Designing a minibinder against a Flavobacteriaceae glyoxylase family protein

Target sequence: MIKRDTVMRVGRPTDHLEEITKMYVEGLGFEVIGGFDGHSNFSGRMVGHPKHHYHLEFTTHTNEKAGRAPSLENLLIFYVSNETEYKNAISRISNSGFKKVKSFNPYWEGGAQTFEDLDGYRVVINNGESPF

Starting binder, 77 residues: LEVVTLPFDELEVNAEIDTEAGLVRFYLATGTPEQSIFFVNREAKENPDRDARDLAEDFLRDNPAKAQAVLDFLRSQ

Modelled complex:
């Protein structure tokens, strides 16, 4: 049963393991919380915050290319309602190699900013509380 | 950076303690760190003068889910 406190891992393939890891650490303030090297030609890095109910896993494969995001709508969305924290989050992600982009879904053009990582996956920083 | 060798289940394992980064890395004693699994070890960072064997043994004892992940990783090599 998936419960309220069940840990969620979001897997994301990459051809640029160290670079994408650094981008999310610097841009979103995540930590590298673990990883592995050389398992069936895979290596991985887990980034997030210790003891949180979610973290990201970036993986790379020695012999297979991950390529880029399959669409402009693969989003991670973070709700940062405090104005000072929002401005700090925007500044941090803007100075970490993410590109600010126009959202594909116009819903995110108001009260939010959309950023694209080096693999073409997108992050939304929303200046509000989650409605759910 | 210190490396200690310890028995773990039926395996002989190297534990690499990085007190500056606060990490512990495990690989087979017959293997290489290029085939390894690692975790945050805040105890190592907070206690850089502790014996590395003690830090590694405490980590595996105190973190049964991570200890199982080490076994699963190393057995699938």
């Amino acid at each position: 049963m998936i419960k309220r406190d069940t840990v969620m891992r979001v897997g994301r393939p990459t051809d640029h393991l160290e670079e994408i890891t650094k981008m999310y650490v610097e841009g979103l303030g995540f930590e590298v919380i673990g990883g592995f090297d050389g398992h069936s030609n895979f290596s991985g890095r887990m980034v997030g915050h210790p003891k949180h109910h979610y973290h990201l896993e970036f993986t790379t494969h020695t012999n297979e290319k991950a390529g880029r995001a399959p669409s402009l709508e693969n989003l991670l969305i973070f709700y940062v309602s405090n104005e000072t924290e929002y401005k700090n989050a925007i500044s941090r992600i803007s100075n970490s190699g993410f590109k600010k982009v126009k959202s594909f879904n116009p819903y995110w053009e108001g009260g939010a900013q959309t950023f694209e990582d080096l693999d073409g996956y997108r992050v939304v920083i929303n200046n509000g509380e989650s409605p759910f | 950076l210190e490396v200690v060798t310890l028995p773990f289940d039926e395996l002989e394992v190297n534990a690499e303690i990085d007190t500056e980064a606060g990490l512990v890395r495990f690989y087979l004693a017959t293997g290489t760190p290029e085939q390894s699994i690692f975790f945050v070890n805040r105890e190592a960072k907070e206690n850089p003068d502790r014996d590395a064997r003690d830090l590694a043994e405490d980590f595996l004892r105190d973190n049964p889910a991570k200890a199982q992940a080490v076994l699963d990783f190393l057995r699938s090599q």

The site on this glyoxylase family protein comprises target strand residues E31 to H39, G44 and R45, plus target P50 in a loop. The binder's fourth strand pairs with it through backbone hydrogen bonds, and its third helix lies against target F36 and H39. All structures and outcomes here are computed, not measured. Below, target residues are always labelled as such; all others belong to the binder. Each design is made from, and compared with, the best design so far.

1. Is the S36D + F73Y design worth pursuing for binding? Prediction: No, it binds far worse. On strand 4, D36 keeps the backbone hydrogen bond to target D37 but presses a negative charge against that acidic residue. On helix 3, Y73 touches target F36 and H39 as phenylalanine does. Charge repulsion is a likely cause, though the added tyrosine hydroxyl may contribute.

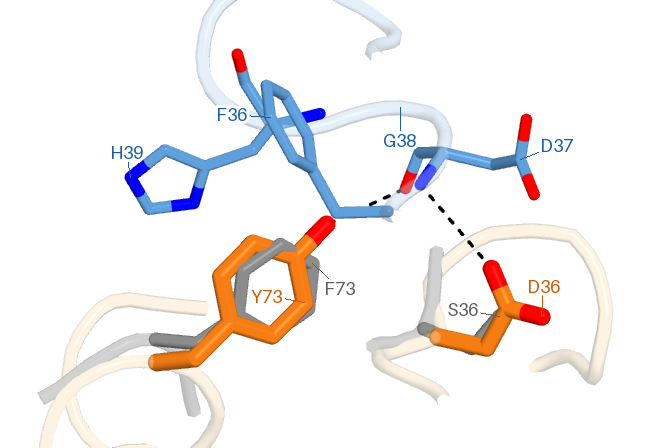
S36D and F73Y with target F36, D37, G38 and H39, showing old side chains in gray, new ones in orange and target residues in blue. Only one of the repeated predictions is pictured each time, with dashes for its possible hydrogen bonds; a bond that most other predictions lack is treated as absent in the text.

2. True or false: relative to the best design so far, F38V + V40L would favor binding. Prediction: False; it would disfavor binding. On strand 4, F38 lies across target V32, G34, G35 and R45, whereas valine reaches only target G35. L40 adds a contact with target P50, and both positions keep their backbone hydrogen bonds. Glycines leave the target backbone exposed, and a broad ring probably covers it better than valine does.

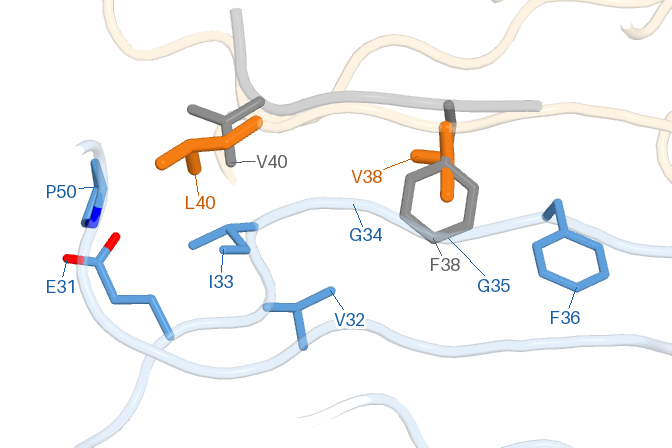
F38V and V40L with target E31 to F36 and P50.

3. Does the I37L + R42E design hold the target more tightly? Prediction: Seemingly not; its grip stays similar. Leucine preserves the nonpolar contact with target F36. On helix 1, R42E replaces a salt bridge to target E31 with neighboring negative charges. The bridge appears dispensable, unless leucine offsets its loss.

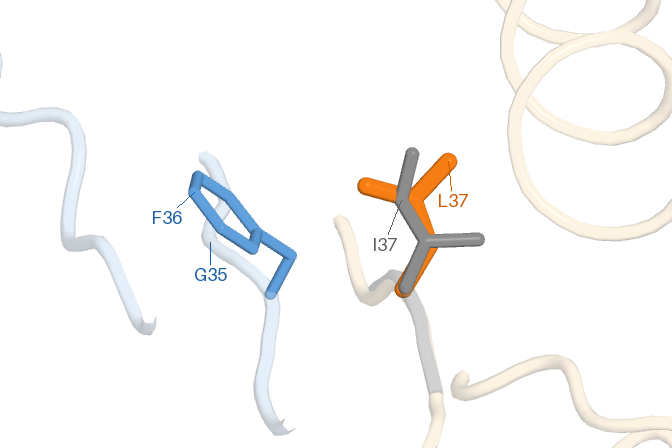
I37L with target G35 and F36.

4. Where does T19R + V40S stand against the best design so far? Prediction: Ahead, and both mutations are carried forward. Loop position 19 has no lasting target contact before or after. S40, like valine, touches target I33 and shares a backbone hydrogen bond with it, while F38 shifts from target V32 to target F36. A smaller residue at 40 may let the strand settle differently, but neither mutation is tested alone.

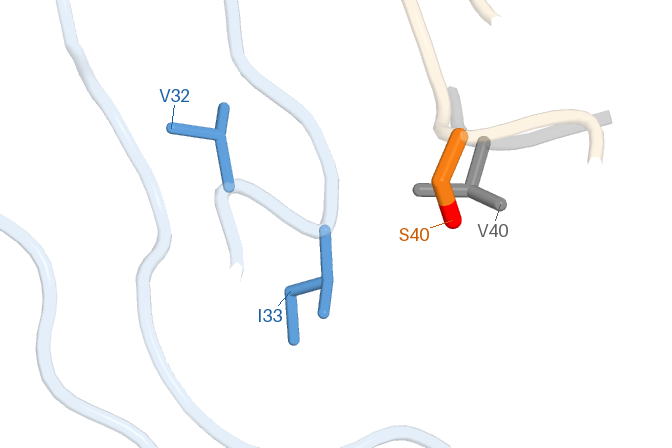
V40S with target V32 and I33.

5. Would you expect S36A + I37M + F38Q to help the binder engage the target? Prediction: No, it should greatly hinder engagement. The original residues form backbone hydrogen bonds with target G35 and D37 and pack against target F36. The mutant cannot be placed reliably, so its contacts are unknown. Trading the aromatic ring for a polar amide is one plausible cause.

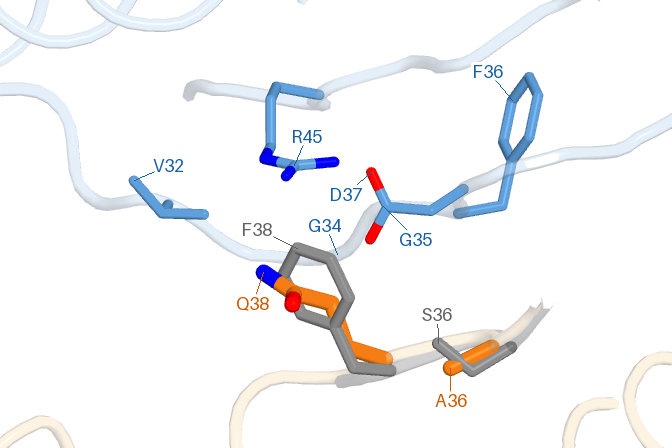
S36A and F38Q with target V32, G34 to D37 and R45.

6. Is F38T + Q77S worth pursuing for binding? Prediction: No, it binds much worse. Threonine keeps its hold on target G35 but gives up the ring's contacts with target G34, F36 and R45. At the binder's end, S77 loses glutamine's light touch on target G38 and H39, and the hydrogen bond from S76 to target H39 disappears. Both regions may contribute to the decline.

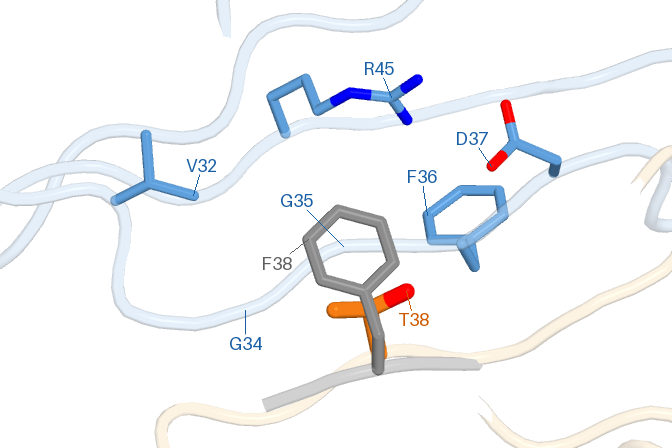
F38T with target V32, G34 to D37 and R45.

7. True or false: R25F + S76K would favor binding. Prediction: False; it would weaken binding. On strand 3, R25 forms a salt bridge with target D37, while phenylalanine finds no lasting partner. On helix 3, K76 rests against target H39 without serine's hydrogen bond. Two polar interactions vanish together, so either loss could be responsible.

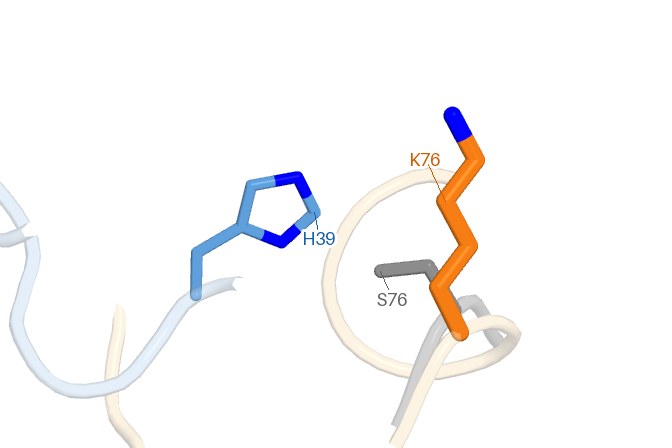
S76K with target H39.

8. Does V3I + D54A make the binder hold on more tightly? Prediction: Seemingly not; the grip is much the same. Position 3 on strand 1 and position 54 on helix 2 make no sustained target contact in either form, which fits the lack of effect.

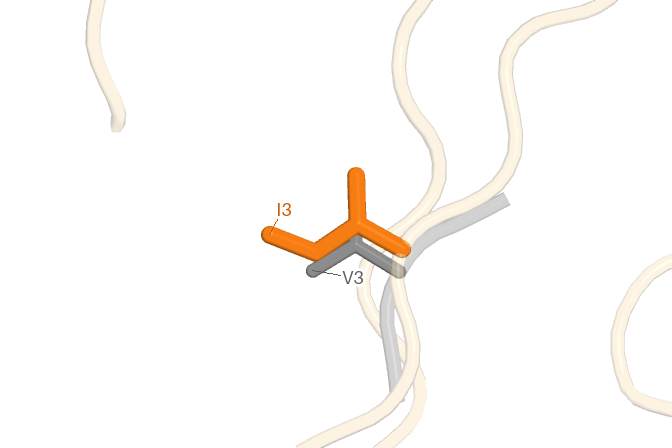
V3I, with no target residue near enough to draw.

9. Where does E34Y + F38M + S76A stand against the best design so far? Prediction: Behind it. Loop residue 34 only grazes target D37 and G38 either way. M38 still reaches target G34, G35 and R45 but misses target F36, and A76 has no hydroxyl to bond with target H39. Flexible methionine may be an incomplete substitute for the ring, although the missing hydrogen bond could also matter.

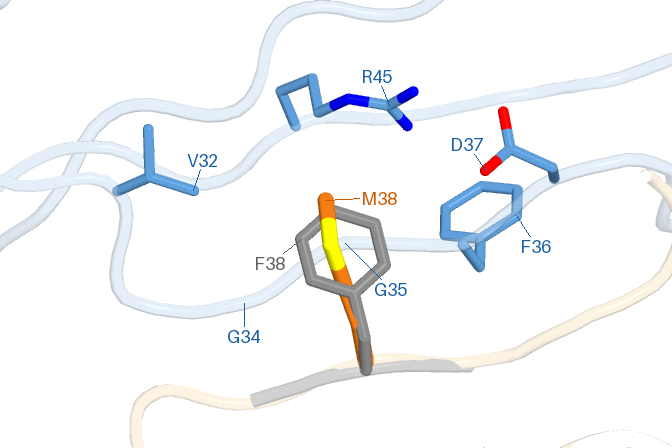
F38M with target V32, G34 to D37 and R45.

10. Would you expect R25N + Q77L to help engagement? Prediction: No, engagement seems unaffected. N25 loses the salt bridge to target D37, while L77 makes fuller contact with target H39 and Q35 gains a hydrogen bond to the backbone of target G38. Either the bridge matters little or the gains compensate. This hints, without proof, that S76K contributes to the decline in design 7.

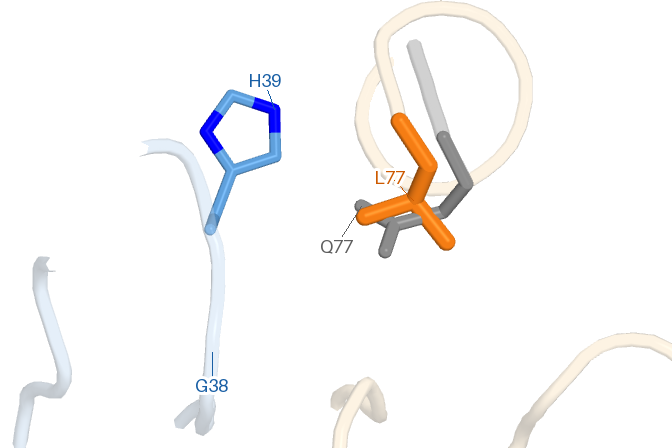
Q77L with target G38 and H39.

11. Is E12R + S40G + N41L worth pursuing? Prediction: Not for binding, which is about unchanged. Positions 12, on strand 2, and 41, in a loop, have no stable target contacts before or after. G40 stops packing against target I33 but keeps the backbone hydrogen bond, suggesting that the main chain does most of the work here.

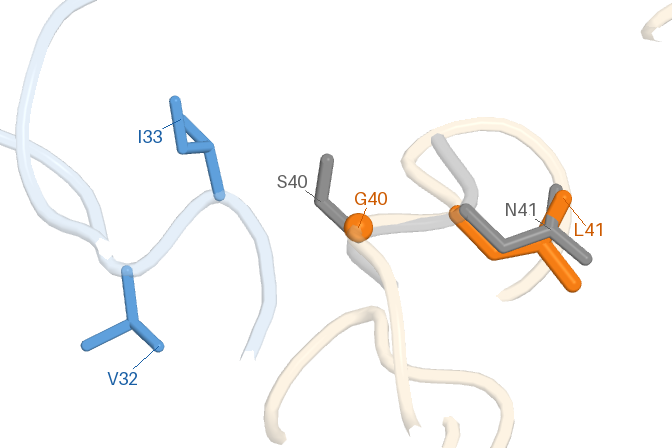
S40G and N41L with target V32 and I33.

12. True or false: A21T + T30D + Q68R would favor binding. Prediction: True, and all three mutations are carried forward. Positions 21 and 30 lie in loops and position 68 on helix 3. None holds a contact with the target before or after, so the contacts do not explain the gain.

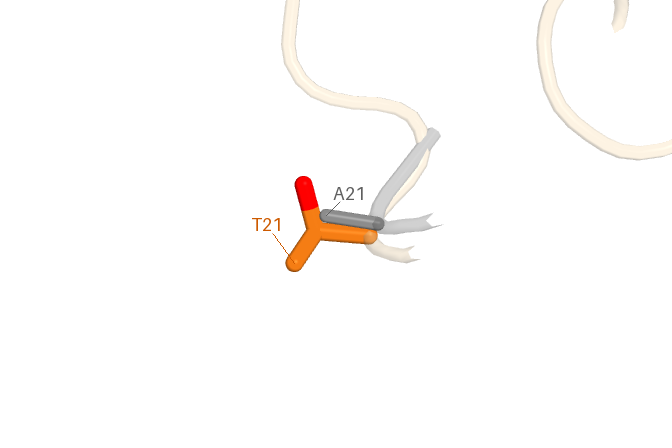
A21T, with no target residue close enough to show.

13. Does the L6I + A52P design grip the target more tightly? Prediction: Seemingly not; its hold stays similar. Neither position 6 on strand 1 nor position 52 on helix 2 engages the target in either form. Proline can disrupt a helix, but here it brings no evident cost in predicted binding.

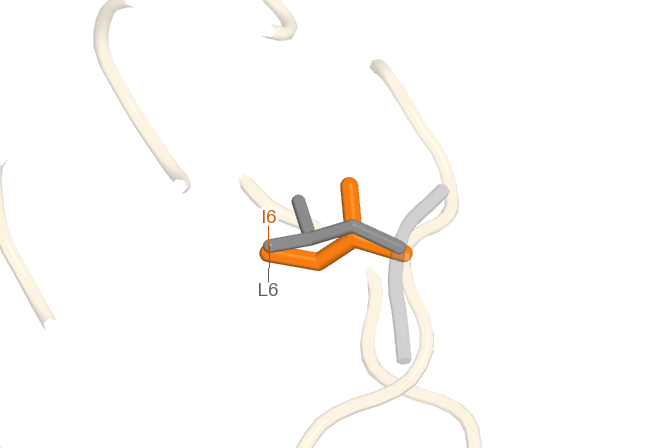
L6I, with no target residue within drawing range.

14. Where does L1G + I17V stand against the best design so far? Prediction: About level with it. Both mutations remove nonpolar bulk, at the chain's start and on strand 2. Neither the old nor the new residues contact the target consistently, so there is probably little interface to lose.

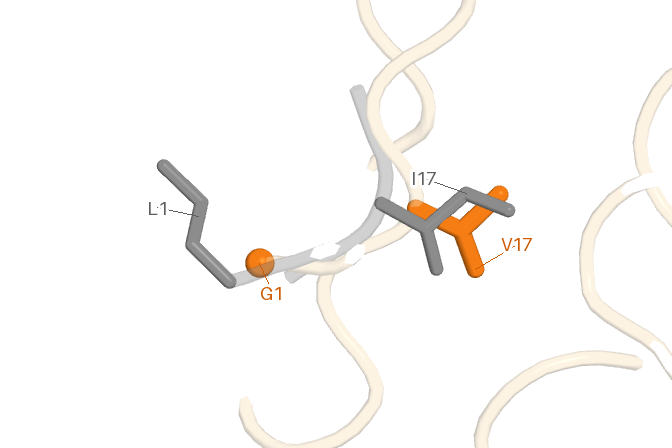
L1G and I17V, with no target residue near enough to appear.

15. Would you expect S36E + S40V + R42Q to help engagement? Prediction: No, it should hinder engagement severely. E36 keeps its backbone hydrogen bond but brings a negative charge beside target D37, which also loses its salt bridge with R25. V40 retains the contacts with target I33, and Q42 drops the bridge to target E31. Designs 1 and 3 point toward repulsion at 36 more than the loss at 42, though restoring valine may add to the cost.

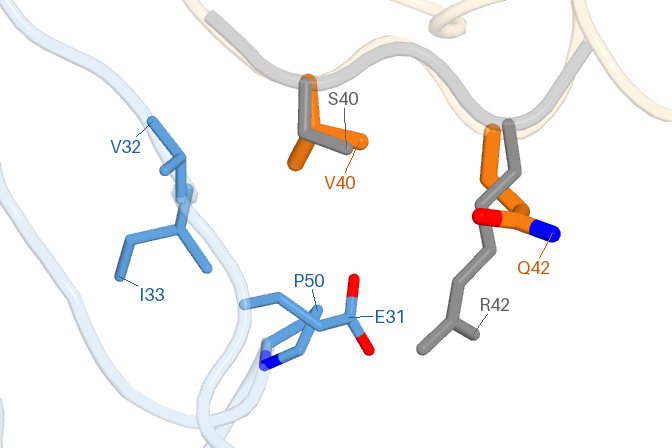
S40V and R42Q with target E31, V32, I33 and P50.

16. Is L23K + F38L worth pursuing for binding? Prediction: No, it binds far worse. On strand 3, L23 only brushes target V32, whereas lysine packs against it and hydrogen-bonds to its backbone. L38 still covers target G34 and G35 but loses target F36 and R45. Aromatic rings pack well against other rings and arginine, so losing F38 plausibly outweighs the new contacts.

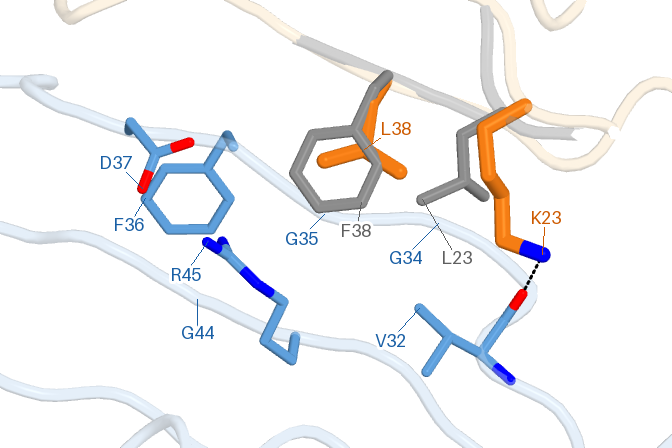
L23K and F38L with target V32, G34 to D37, G44 and R45.

17. True or false: L23I + E34L + F39M would favor binding. Prediction: False; it would disfavor binding. Old and new residues make the same glancing contacts: position 23 with target V32, position 34 with target D37 and G38, and position 39, on strand 4, with target I33 and G34. These contacts leave the decline unexplained.

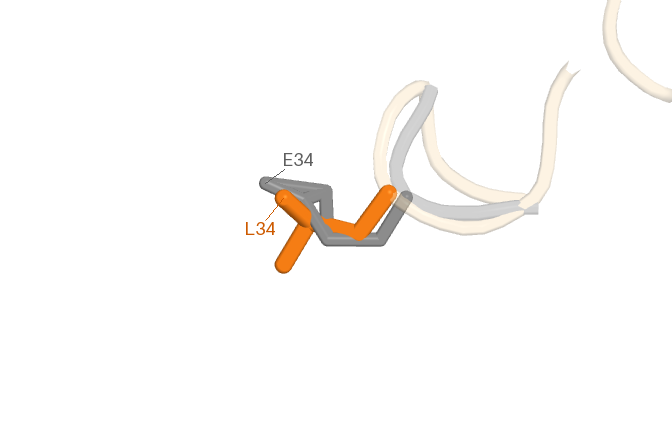
E34L, with no target residue close enough to draw.

The best design overall is design 12, which carries T19R + A21T + T30D + V40S + Q68R and is predicted to bind far better than the start, with a confidently modelled interface.

Final sequence: LEVVTLPFDELEVNAEIDRETGLVRFYLADGTPEQSIFFSNREAKENPDRDARDLAEDFLRDNPAKARAVLDFLRSQ

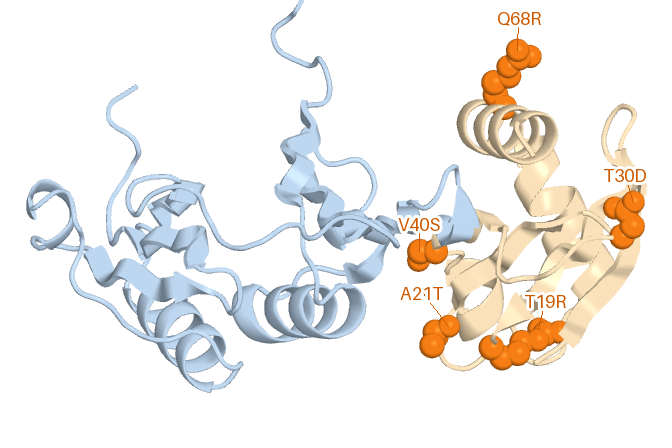
The final complex, with the target pale blue, the binder pale orange and side chains that differ from the start as orange spheres.

The predictions favor a binder strand whose positions 36, 38 and 40 make backbone hydrogen bonds with target D37, G35 and I33, respectively. At 38 they favor phenylalanine, spread over target G34 and G35 and reaching target F36 and R45. Every design with valine, glutamine, threonine, methionine or leucine there fares worse, although each also carries other mutations. They favor small, neutral serine at 36 and a small residue at 40, either serine or apparently glycine. Position 37 accepts isoleucine or leucine against target F36.

Beside the strand, the favored designs keep aromatic F73 against target F36 and H39, and the S76 hydroxyl bonded to target H39. The salt bridges from R25 and R42 appear more negotiable. Above all, the predictions argue against placing an acidic residue at 36, beside target D37, or giving up the ring at 38.